Side-chain preferences of an antibody Fv modelled against a NifX-family protein

The target is a predicted Fe-Mo cluster-binding protein of the NifX family from Bacillota, or possibly one domain of it. The binder is an antibody Fv. All structures and binding outcomes described here come from computational prediction, not measurement.

Target sequence: MRVGFASTDGIVINEHFGHAKYWEIYDIGTELSLVETRMVRAGCNCHDPSLFEEMLNVLSDCKALFVSKIGKEAAQFVAQKGIRIFEAAGDIEEIGRVIIEQEILDEVT

Starting design: VH: QVQLVQSGAEVKKPGASVKVSCKASGYTFKFFYINWVRQAPGQGLEWMGLIDVGFGITNYAQKLQGRVTMTTDTSTSTAYMELRSLRSDDTAVYYCARGNLYTLGAYWGQGTLVTVSS VL: DIQMTQSPSSLSASVGDRVTITCKASQNVNSYLGWYQQKPGKAPKRLIYSASKLSSGVPSRFSGSGSGTEFTLTISNLQPEDFATYYCQQSNSYPYTFGQGTKLEIK

Structure prediction before any mutation:
């Protein structure tokens, strides 16, 4: 199960969806495994649908995305693409353990 | 352990409203959906709608649009379903279930009987 | 709305039998189909999700198959506790819809 975390430092989920330039890509199974850091063209908090489409194309292998904040309308757009979007704050490793323990992603596909 | 505990049975007159609660425990409430499903006596299951708890985004069955409201209180991990302008054919057991994208869910509340009679 | 049609509406079978319940969708639902068991006075119990994935704690004598518009629940080695009503349910498109149910009676 592949997941993206919006992060400026690779440690903490700290970026708004519209500003998220760097994404930490993890594979989540019984453990949390870093795959890579991906870069997307981040918007200036303008709600350009073509920018969101471009971002989601870069992240198209992800089943879920974690951001510190996202607007309701953008969240609906992401969900319509079959991607689960979450607002969370804190350490990627801590949130990753919650994902595994609570089986949050077991039924997303 | 994941639990969904619903409010008790209710008896209502036609034209009244009912609000059923569903208290969740044992998981991170905002990371899941809550579905509402009802079953009239001797009948099959009918999906009423859902709420994406994290964003407050709702989707209602078309036949209930305008009569139903689904909300949550994240501070108490409780989901609510309110059905207004009750009719006798709204007599049913009402269930909440923890869902996700593309799944209705494996965890269900115990059900709440709502009886609508004159 | 996507209509889900189950066949048969009811059946009787003996302990040890293999039974098959079919669910047809009026439109493509991909693999977003669940199977639920319900006993009188109880909440539904999910058996299968994503057409073929067995829910945790469900005996392996239950299996699901199919995709698109045609789906099958199979119960092998039927047990007395399998007396129940069975529903298919699609979650591809809103509104989510259930089949009309199949009542399984044990002889």
């Amino acid at each position: 199960m592949r997941v993206g975390f919006a992060s400026t430092d690779g440690i903490v989920i700290n970026e708004h969806f519209g500003h998220a330039k760097y994404w930490e890509i993890y594979d989540i199974g019984t453990e949390l495994s870093l795959v890579e850091t991906r870069m997307v063209r981040a918007g200036c908090n303008c709600h350009d649908p073509s920018l969101f489409e471009e971002m989601l194309n870069v992240l198209s292998d992800c089943k879920a995305l974690f951001v510190s904040k996202i607007g309701k309308e953008a969240a609906q757009f992401v969900a319509q693409k079959g991607i689960r979007i979450f607002e969370a704050a804190g350490d990627i490793e801590e949130i990753g353990r919650v994902i595994i323990e609570q089986e949050i992603l077991d039924e997303v596909t | 352990q994941v639990q969904l505990v619903q409010s008790g049975a209710e008896v209502k007159k036609p034209g009244a409203s009912v609000k059923v609660s569903c208290k969740a425990s044992g998981y991170t409430f905002k990371f899941f959906y809550i579905n509402w499903v009802r079953q009239a006596p001797g009948q099959g299951l009918e999906w009423m709608g859902l709420i994406d708890v994290g964003f407050g985004i709702t989707n209602y069955a078309q036949k209930l649009q305008g009569r139903v409201t689904m909300t949550t209180d994240t501070s108490t991990s409780t989901a609510y379903m309110e059905l207004r302008s009750l009719r006798s054919d709204d007599t049913a057991v009402y269930y909440c279930a923890r869902g996700n994208l593309y799944t209705l869910g494996a965890y269900w509340g115990q059900g709440t009987l709502v009886t609508v009679s004159s | 709305d996507i209509q889900m049609t189950q066949s048969p509406s009811s059946l009787s079978a003996s302990v040890g039998d293999r039974v098959t319940i079919t669910c047809k969708a009026s439109q493509n639902v991909n693999s977003y189909l669940g199977w639920y068991q319900q006993k009188p006075g109880k909440a539904p119990k999910r058996l299968i999700y994503s057409a073929s994935k067995l829910s945790s704690g469900v005996p392996s004598r239950f299996s699901g198959s199919g995709s698109g518009t045609e789906f099958t629940l199979t119960i092998s080695n039927l047990q007395p506790e399998d007396f129940a009503t069975y529903y298919c349910q699609q979650s591809n498109s809103y509104p989510y819809t259930f089949g009309q149910g199949t009542k399984l009676e044990i002889k």

The site comprises the target strand from Arg84 to Ala88, a neighbouring helix bearing Lys72 and Gln76, and the C-terminal stretch from Val98 to Thr109. Binder residues are labelled heavy or light throughout, and unlabelled residues belong to the target. Numbering runs sequentially along each chain rather than following an antibody scheme.

The starting design meets the site mainly through its heavy-chain loops, while light Arg46 and light Tyr49 contact Glu107. Each step mutates the running best, initially this design, and is compared with it.

1. Given heavy Y27L+F31I+I57W, predicted binding drops sharply. Originally, heavy Tyr27 grazes Gln102, heavy Phe31 lies against Phe86, Ala88 and Ile104, and heavy Ile57 rests on Lys72 and Gln76. The variant has no reliable pose. Losing an aromatic ring from a hydrophobic patch is a plausible cause, but this step cannot separate the mutations.

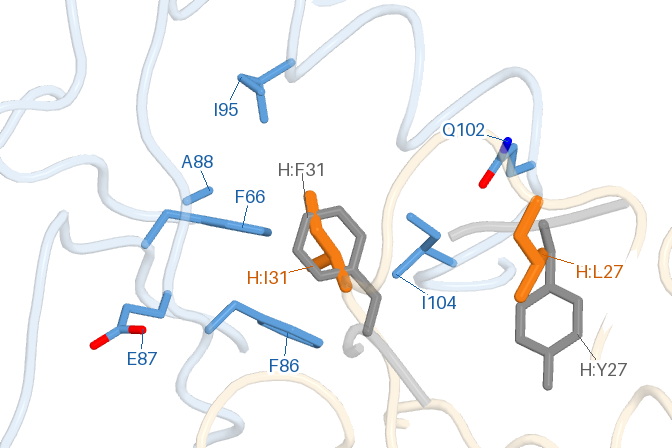
Heavy F31I and Y27L near target Phe86, Ala88, Gln102 and Ile104, with old side chains gray, new ones orange and target residues blue. Here and below, any dashes link polar atoms that lie close in one sampled model; some don't hold up in repeat predictions, and the text doesn't count them.

2. The variant with heavy F55S plus light Y49V+S50H is predicted to bind far less tightly than the running best. Heavy Phe55 covers Ile70, Ala75, Ile85 and Glu87, light Tyr49 lies against Glu107, and light Ser50 brushes Thr109. After mutation, the Fv cannot be placed with confidence. Shrinking both aromatic residues may remove too much contact surface, although no single mutation can be blamed.

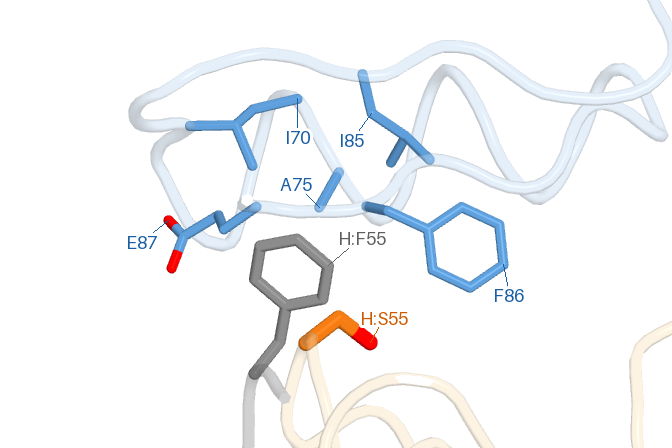
Heavy F55S near target Ile70, Ala75, Ile85 and Glu87.

3. Heavy T28S+F55L plus light V29I helps predicted binding, and this variant becomes the running best. In CDR-H1, heavy Ser28 preserves the threonine's hydrogen bonds to Gln102. In CDR-H2, heavy Leu55 retains Ile70 and Glu87 but gives up Ala75 and Ile85. Light residue 29 makes no persistent target contact in either form. Elsewhere, light Lys53 gains a hydrogen bond to Thr109, and heavy Lys30 loses one to the Glu87 backbone. The gain belongs to the combination, though it shows that an aromatic ring at heavy 55 is dispensable.

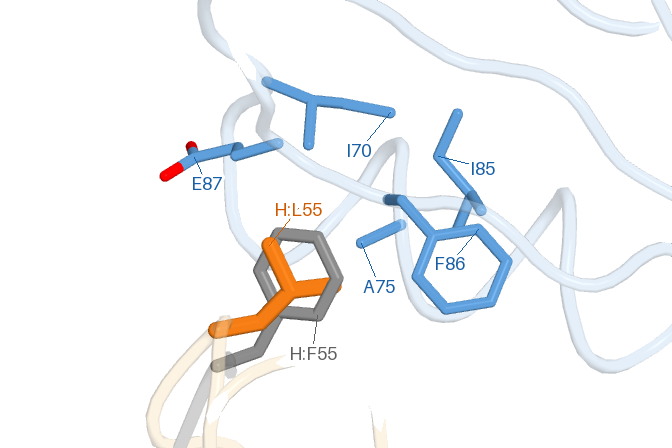
Heavy F55L beside target Ile70, Ala75, Ile85 and Glu87.

4. For heavy Y33A, the computed result is a large loss relative to the running best. Heavy Tyr33 in CDR-H1 lies against Arg84, whereas alanine makes no lasting contact. Arg84 also loses its hydrogen bonds to heavy Asn100 and the heavy Phe31 backbone, and heavy Leu55 leaves Ile70. The ring probably holds the arginine in position for its other partners.

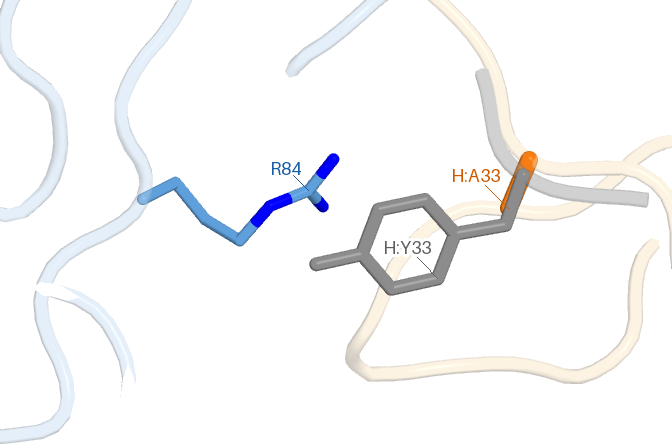
Heavy Y33A beside target Arg84.

5. With heavy F31W, predicted binding rises, and the mutation is carried forward. The phenylalanine, at this stage touching Phe86 and Ile104, gives way to a tryptophan that also reaches Ala88 and Val98. The backbone hydrogen bond to Arg84 persists. Fuller coverage of this hydrophobic patch appears to outweigh the loss of hydrogen bonds from heavy Ser28 to Gln102 and from light Lys53 to Thr109.

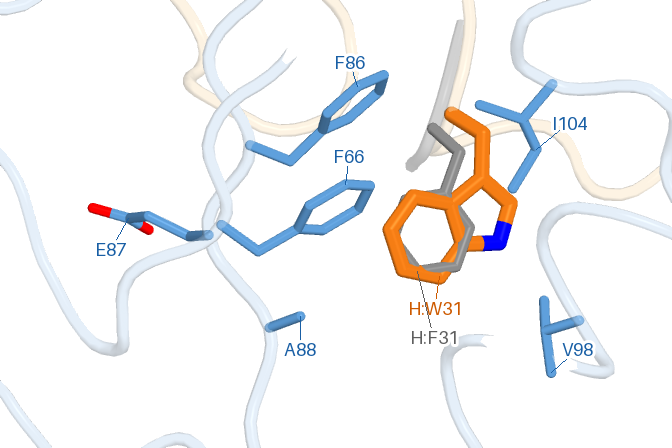
Heavy F31W among target Phe86, Ala88, Val98 and Ile104.

6. The light K53Y variant is expected to bind about as tightly as the running best, which stays unchanged. Light Lys53 in CDR-L2 only skims Thr109, and tyrosine finds no regular partner, so little appears to be lost or gained.

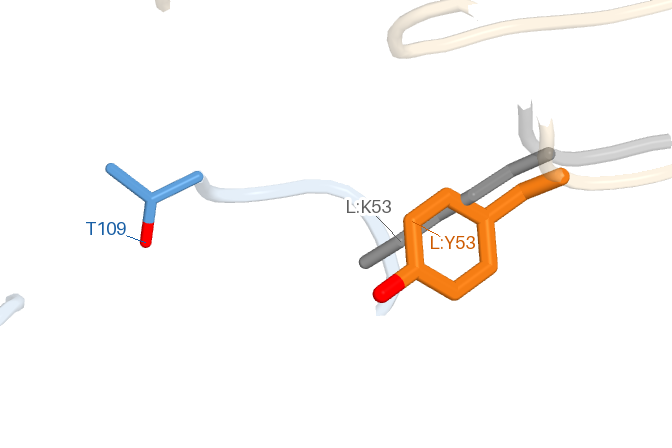
Light K53Y near target Thr109.

7. Heavy L101P badly hurts predicted binding. Heavy Leu101 in CDR-H3 spans Gly82, Ile83 and Arg84, but proline reaches only Arg84. Heavy Trp31 and heavy Asn100 lose their hydrogen bonds to that arginine, and heavy Leu55 loses Ile70. New contacts from heavy Asn100 to Glu107 and heavy Tyr102 to Val108 do not compensate. Proline's shorter reach and constrained backbone may both disturb the loop's fit.

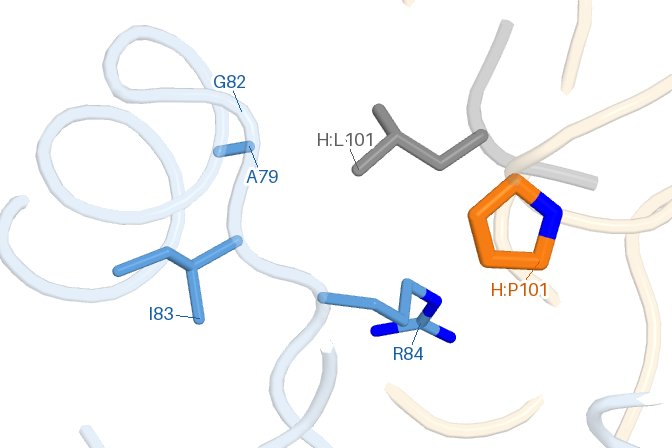
Heavy L101P beside target Gly82, Ile83 and Arg84.

8. For heavy Y33L+L101E+Y102M, the prediction is a large loss, accompanied by a shifted pose. Heavy Leu33 still touches Arg84, but heavy Glu101 leaves the leucine's site for Met1 and Lys63, and heavy residue 102 exchanges Gly82 for Met1 and Asp106. New contacts form with Gln76, Gln102 and Glu103, while heavy Asn100 loses its bond to Arg84 and heavy Leu55 loses Ile70. Charge at heavy 101 may contribute to the displacement, but its effect is not isolated.

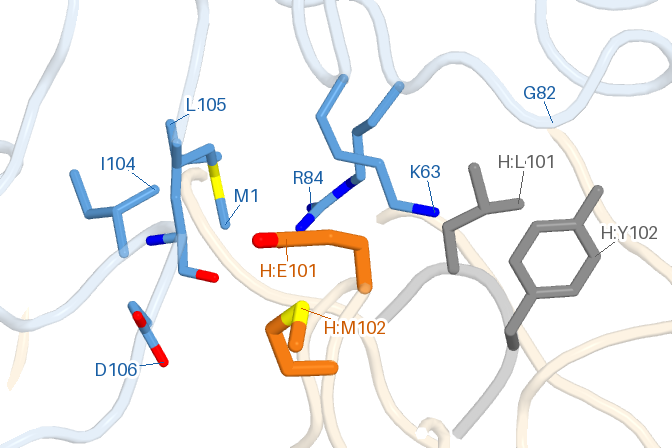
Heavy L101E and Y102M with target Met1, Lys63, Gly82, Arg84 and Asp106.

9. Given heavy W31I, predicted binding falls steeply. Tryptophan covers Phe86, Ala88, Val98 and Ile104, whereas isoleucine yields no dependable pose. Hydrophobicity alone seems insufficient here, and the patch probably needs a broad ring. Isoleucine at this position could therefore also explain step 1.

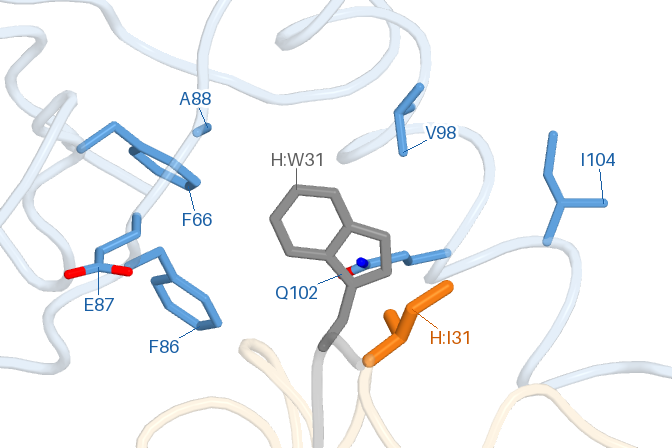
Heavy W31I among target Phe86, Ala88, Val98 and Ile104.

10. The heavy N100A variant binds less tightly than the running best in the model. Heavy Asn100 in CDR-H3 hydrogen-bonds to both Arg84 and the Ile104 backbone, linking the target's strand and C-terminal stretch. Alanine has no polar side chain and sustains neither contact, which likely accounts for the loss.

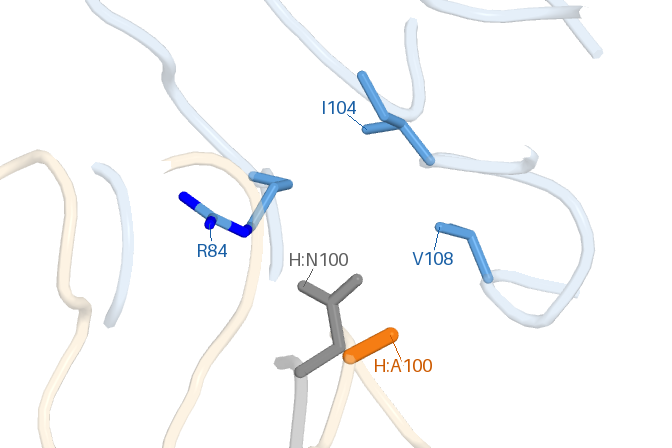
Heavy N100A near target Arg84 and Ile104.

11. Heavy T103F is predicted to hurt binding severely. Heavy Thr103 in CDR-H3 hydrogen-bonds to Glu107, whereas phenylalanine can only rest against it. Although heavy Tyr102 gains Val108, heavy Asn100 loses its bonds to Arg84 and Ile104, and heavy Leu55 loses Ile70. The bulky ring seems to unsettle the interface well beyond its own position.

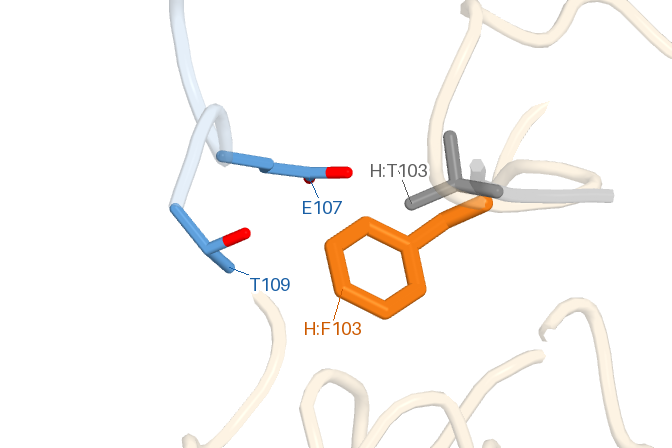
Heavy T103F near target Glu107 and Thr109.

12. For heavy Y102N, the computed result is a gain, and the variant becomes the running best. Heavy Tyr102 in CDR-H3 lies against Gly82, which asparagine scarcely reaches. The contacts do not explain the improvement.

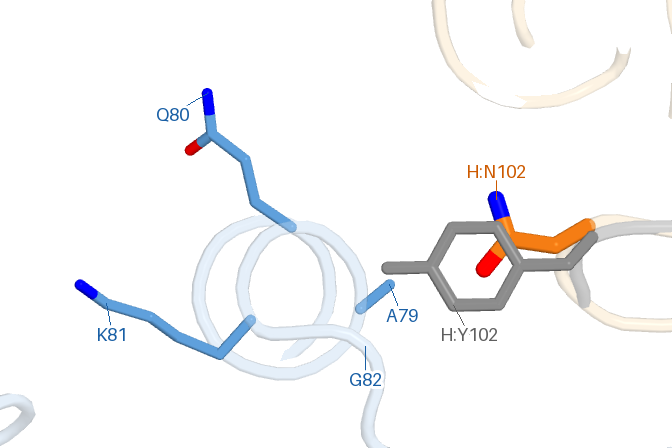
Heavy Y102N near target Ala79, Gln80, Lys81 and Gly82.

13. With heavy I57T, predicted binding stays roughly level, and the isoleucine is retained. Heavy Ile57 in CDR-H2 touches Lys72 and Gln76, while threonine keeps only Lys72. This polar helix surface apparently tolerates a smaller, more polar partner.

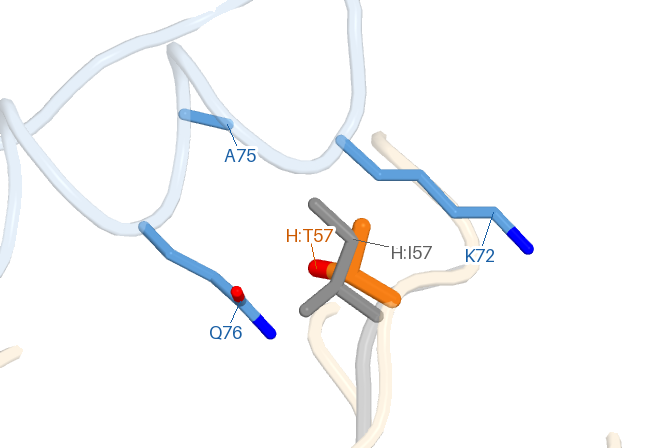
Heavy I57T beside target Lys72 and Gln76.

14. The heavy Y33E variant is expected to bind much less tightly than the running best. Glutamate keeps the tyrosine's contact with Arg84 and adds a salt bridge. Meanwhile, heavy Leu55 trades Ile70 for Ile85, and heavy Ile57 gains Ala75. Arg84 already pairs with heavy Asp52, so another carboxylate may be a poor exchange for an aromatic face. This reading fits the losses with alanine and, less directly, leucine at heavy 33.

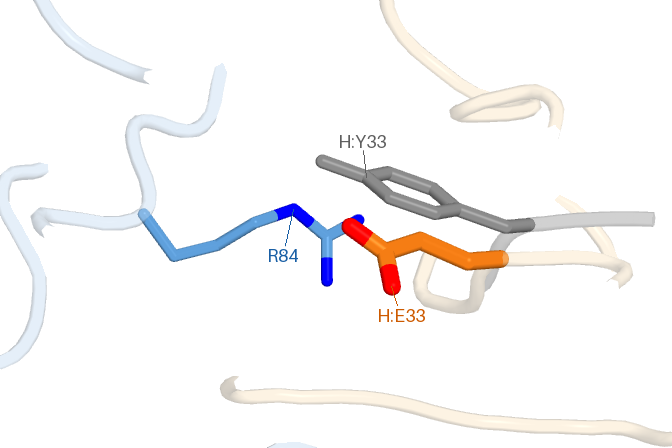
Heavy Y33E beside target Arg84.

15. Heavy L101K hurts predicted binding. Leucine now contacts Ala79, Gly82, Ile83 and Arg84, but lysine keeps only Gly82 and Arg84, and heavy Leu55 again loses Ile70. Lysine probably fills this site less well, and it brings positive charge close to the arginine. Together with proline and glutamate, it suggests a preference for leucine's nonpolar bulk.

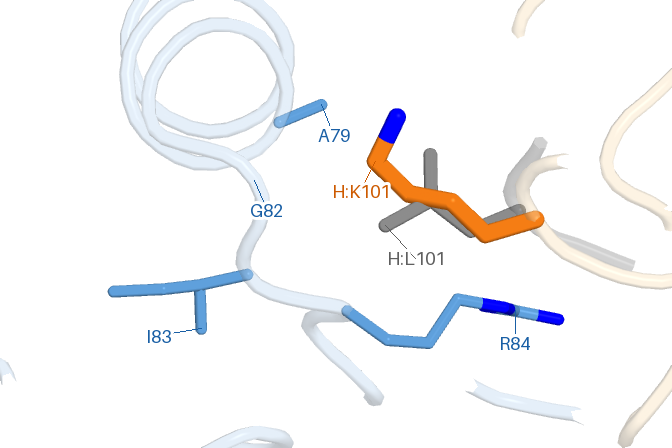
Heavy L101K among target Ala79, Gly82, Ile83 and Arg84.

16. For light K53W, the prediction is near parity, and the running best stands. Tryptophan gives up the lysine's marginal contact with Thr109 without finding another, and heavy Ile57 loses Gln76. As with tyrosine, an aromatic ring at this edge seems to have little to engage.

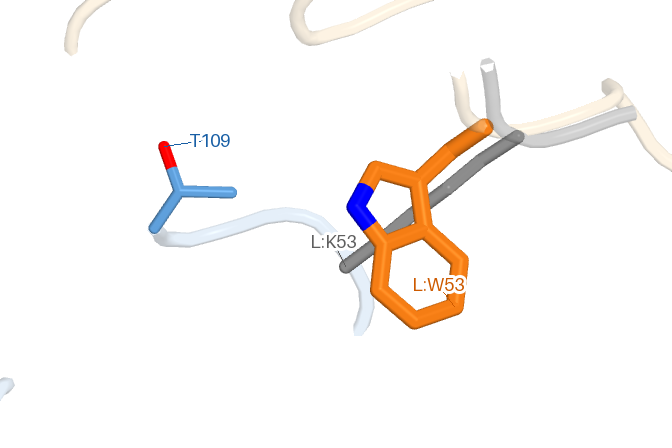
Light K53W near target Thr109.

17. Given heavy G56E, predicted binding stays about level, and the mutation is not carried forward. Neither glycine nor glutamate at this CDR-H2 position makes sustained contact with the target, which is consistent with the neutral outcome.

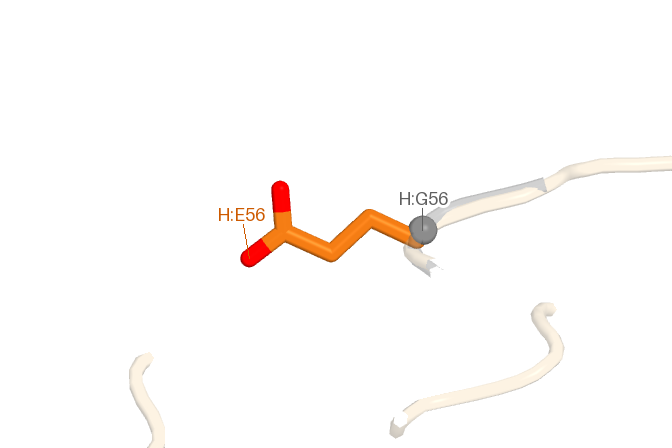
Heavy G56E, with no target residue close enough to be drawn.

The best design overall comes from step 12 and carries heavy T28S+F31W+F55L+Y102N plus light V29I. It is predicted to bind far better than the starting design, and its interface is modelled with confidence.

Final design: VH: QVQLVQSGAEVKKPGASVKVSCKASGYSFKWFYINWVRQAPGQGLEWMGLIDVGLGITNYAQKLQGRVTMTTDTSTSTAYMELRSLRSDDTAVYYCARGNLNTLGAYWGQGTLVTVSS VL: DIQMTQSPSSLSASVGDRVTITCKASQNINSYLGWYQQKPGKAPKRLIYSASKLSSGVPSRFSGSGSGTEFTLTISNLQPEDFATYYCQQSNSYPYTFGQGTKLEIK

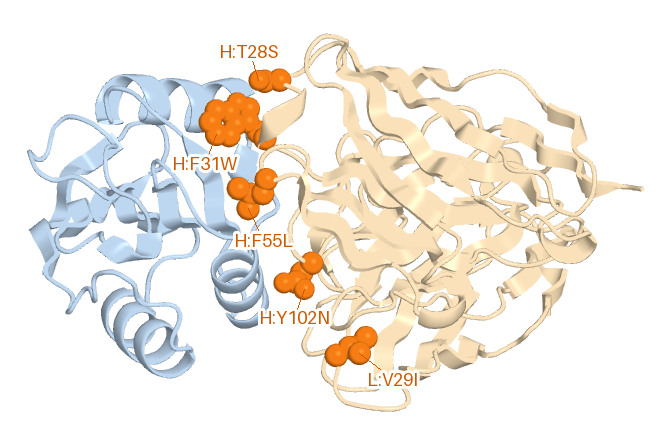
The final complex, with the target pale blue, the binder pale orange and side chains that differ from the start shown as orange spheres.

The predictions favor an interface organized around Arg84 and the adjacent hydrophobic patch of Phe86, Ala88, Val98 and Ile104. That patch prefers a large aromatic residue at heavy 31, with tryptophan the best of those tried. Arg84 is best served by the ring of heavy Tyr33, the amide of heavy Asn100 and the nonpolar side chain of heavy Leu101, which also covers Ala79, Gly82 and Ile83. The salt bridges from heavy Asp52 to Arg84 and light Arg46 to Glu107 persist in the final model, although neither is tested by mutation.

Around this core, the models favor asparagine over tyrosine at heavy 102 and threonine over phenylalanine at heavy 103. Leucine at heavy 55 is compatible with the site, and its contact with Ile70 often disappears in variants predicted to bind worse. Light 53, heavy 56 and heavy 57 tolerate the single substitutions tried without benefiting from them. The predictions argue against removing the aromatic ring at heavy 31 or 33, even in exchange for a salt bridge at the latter, and against stripping the polar side chain from heavy 100, placing proline or charge at heavy 101, or adding a bulky ring at heavy 103.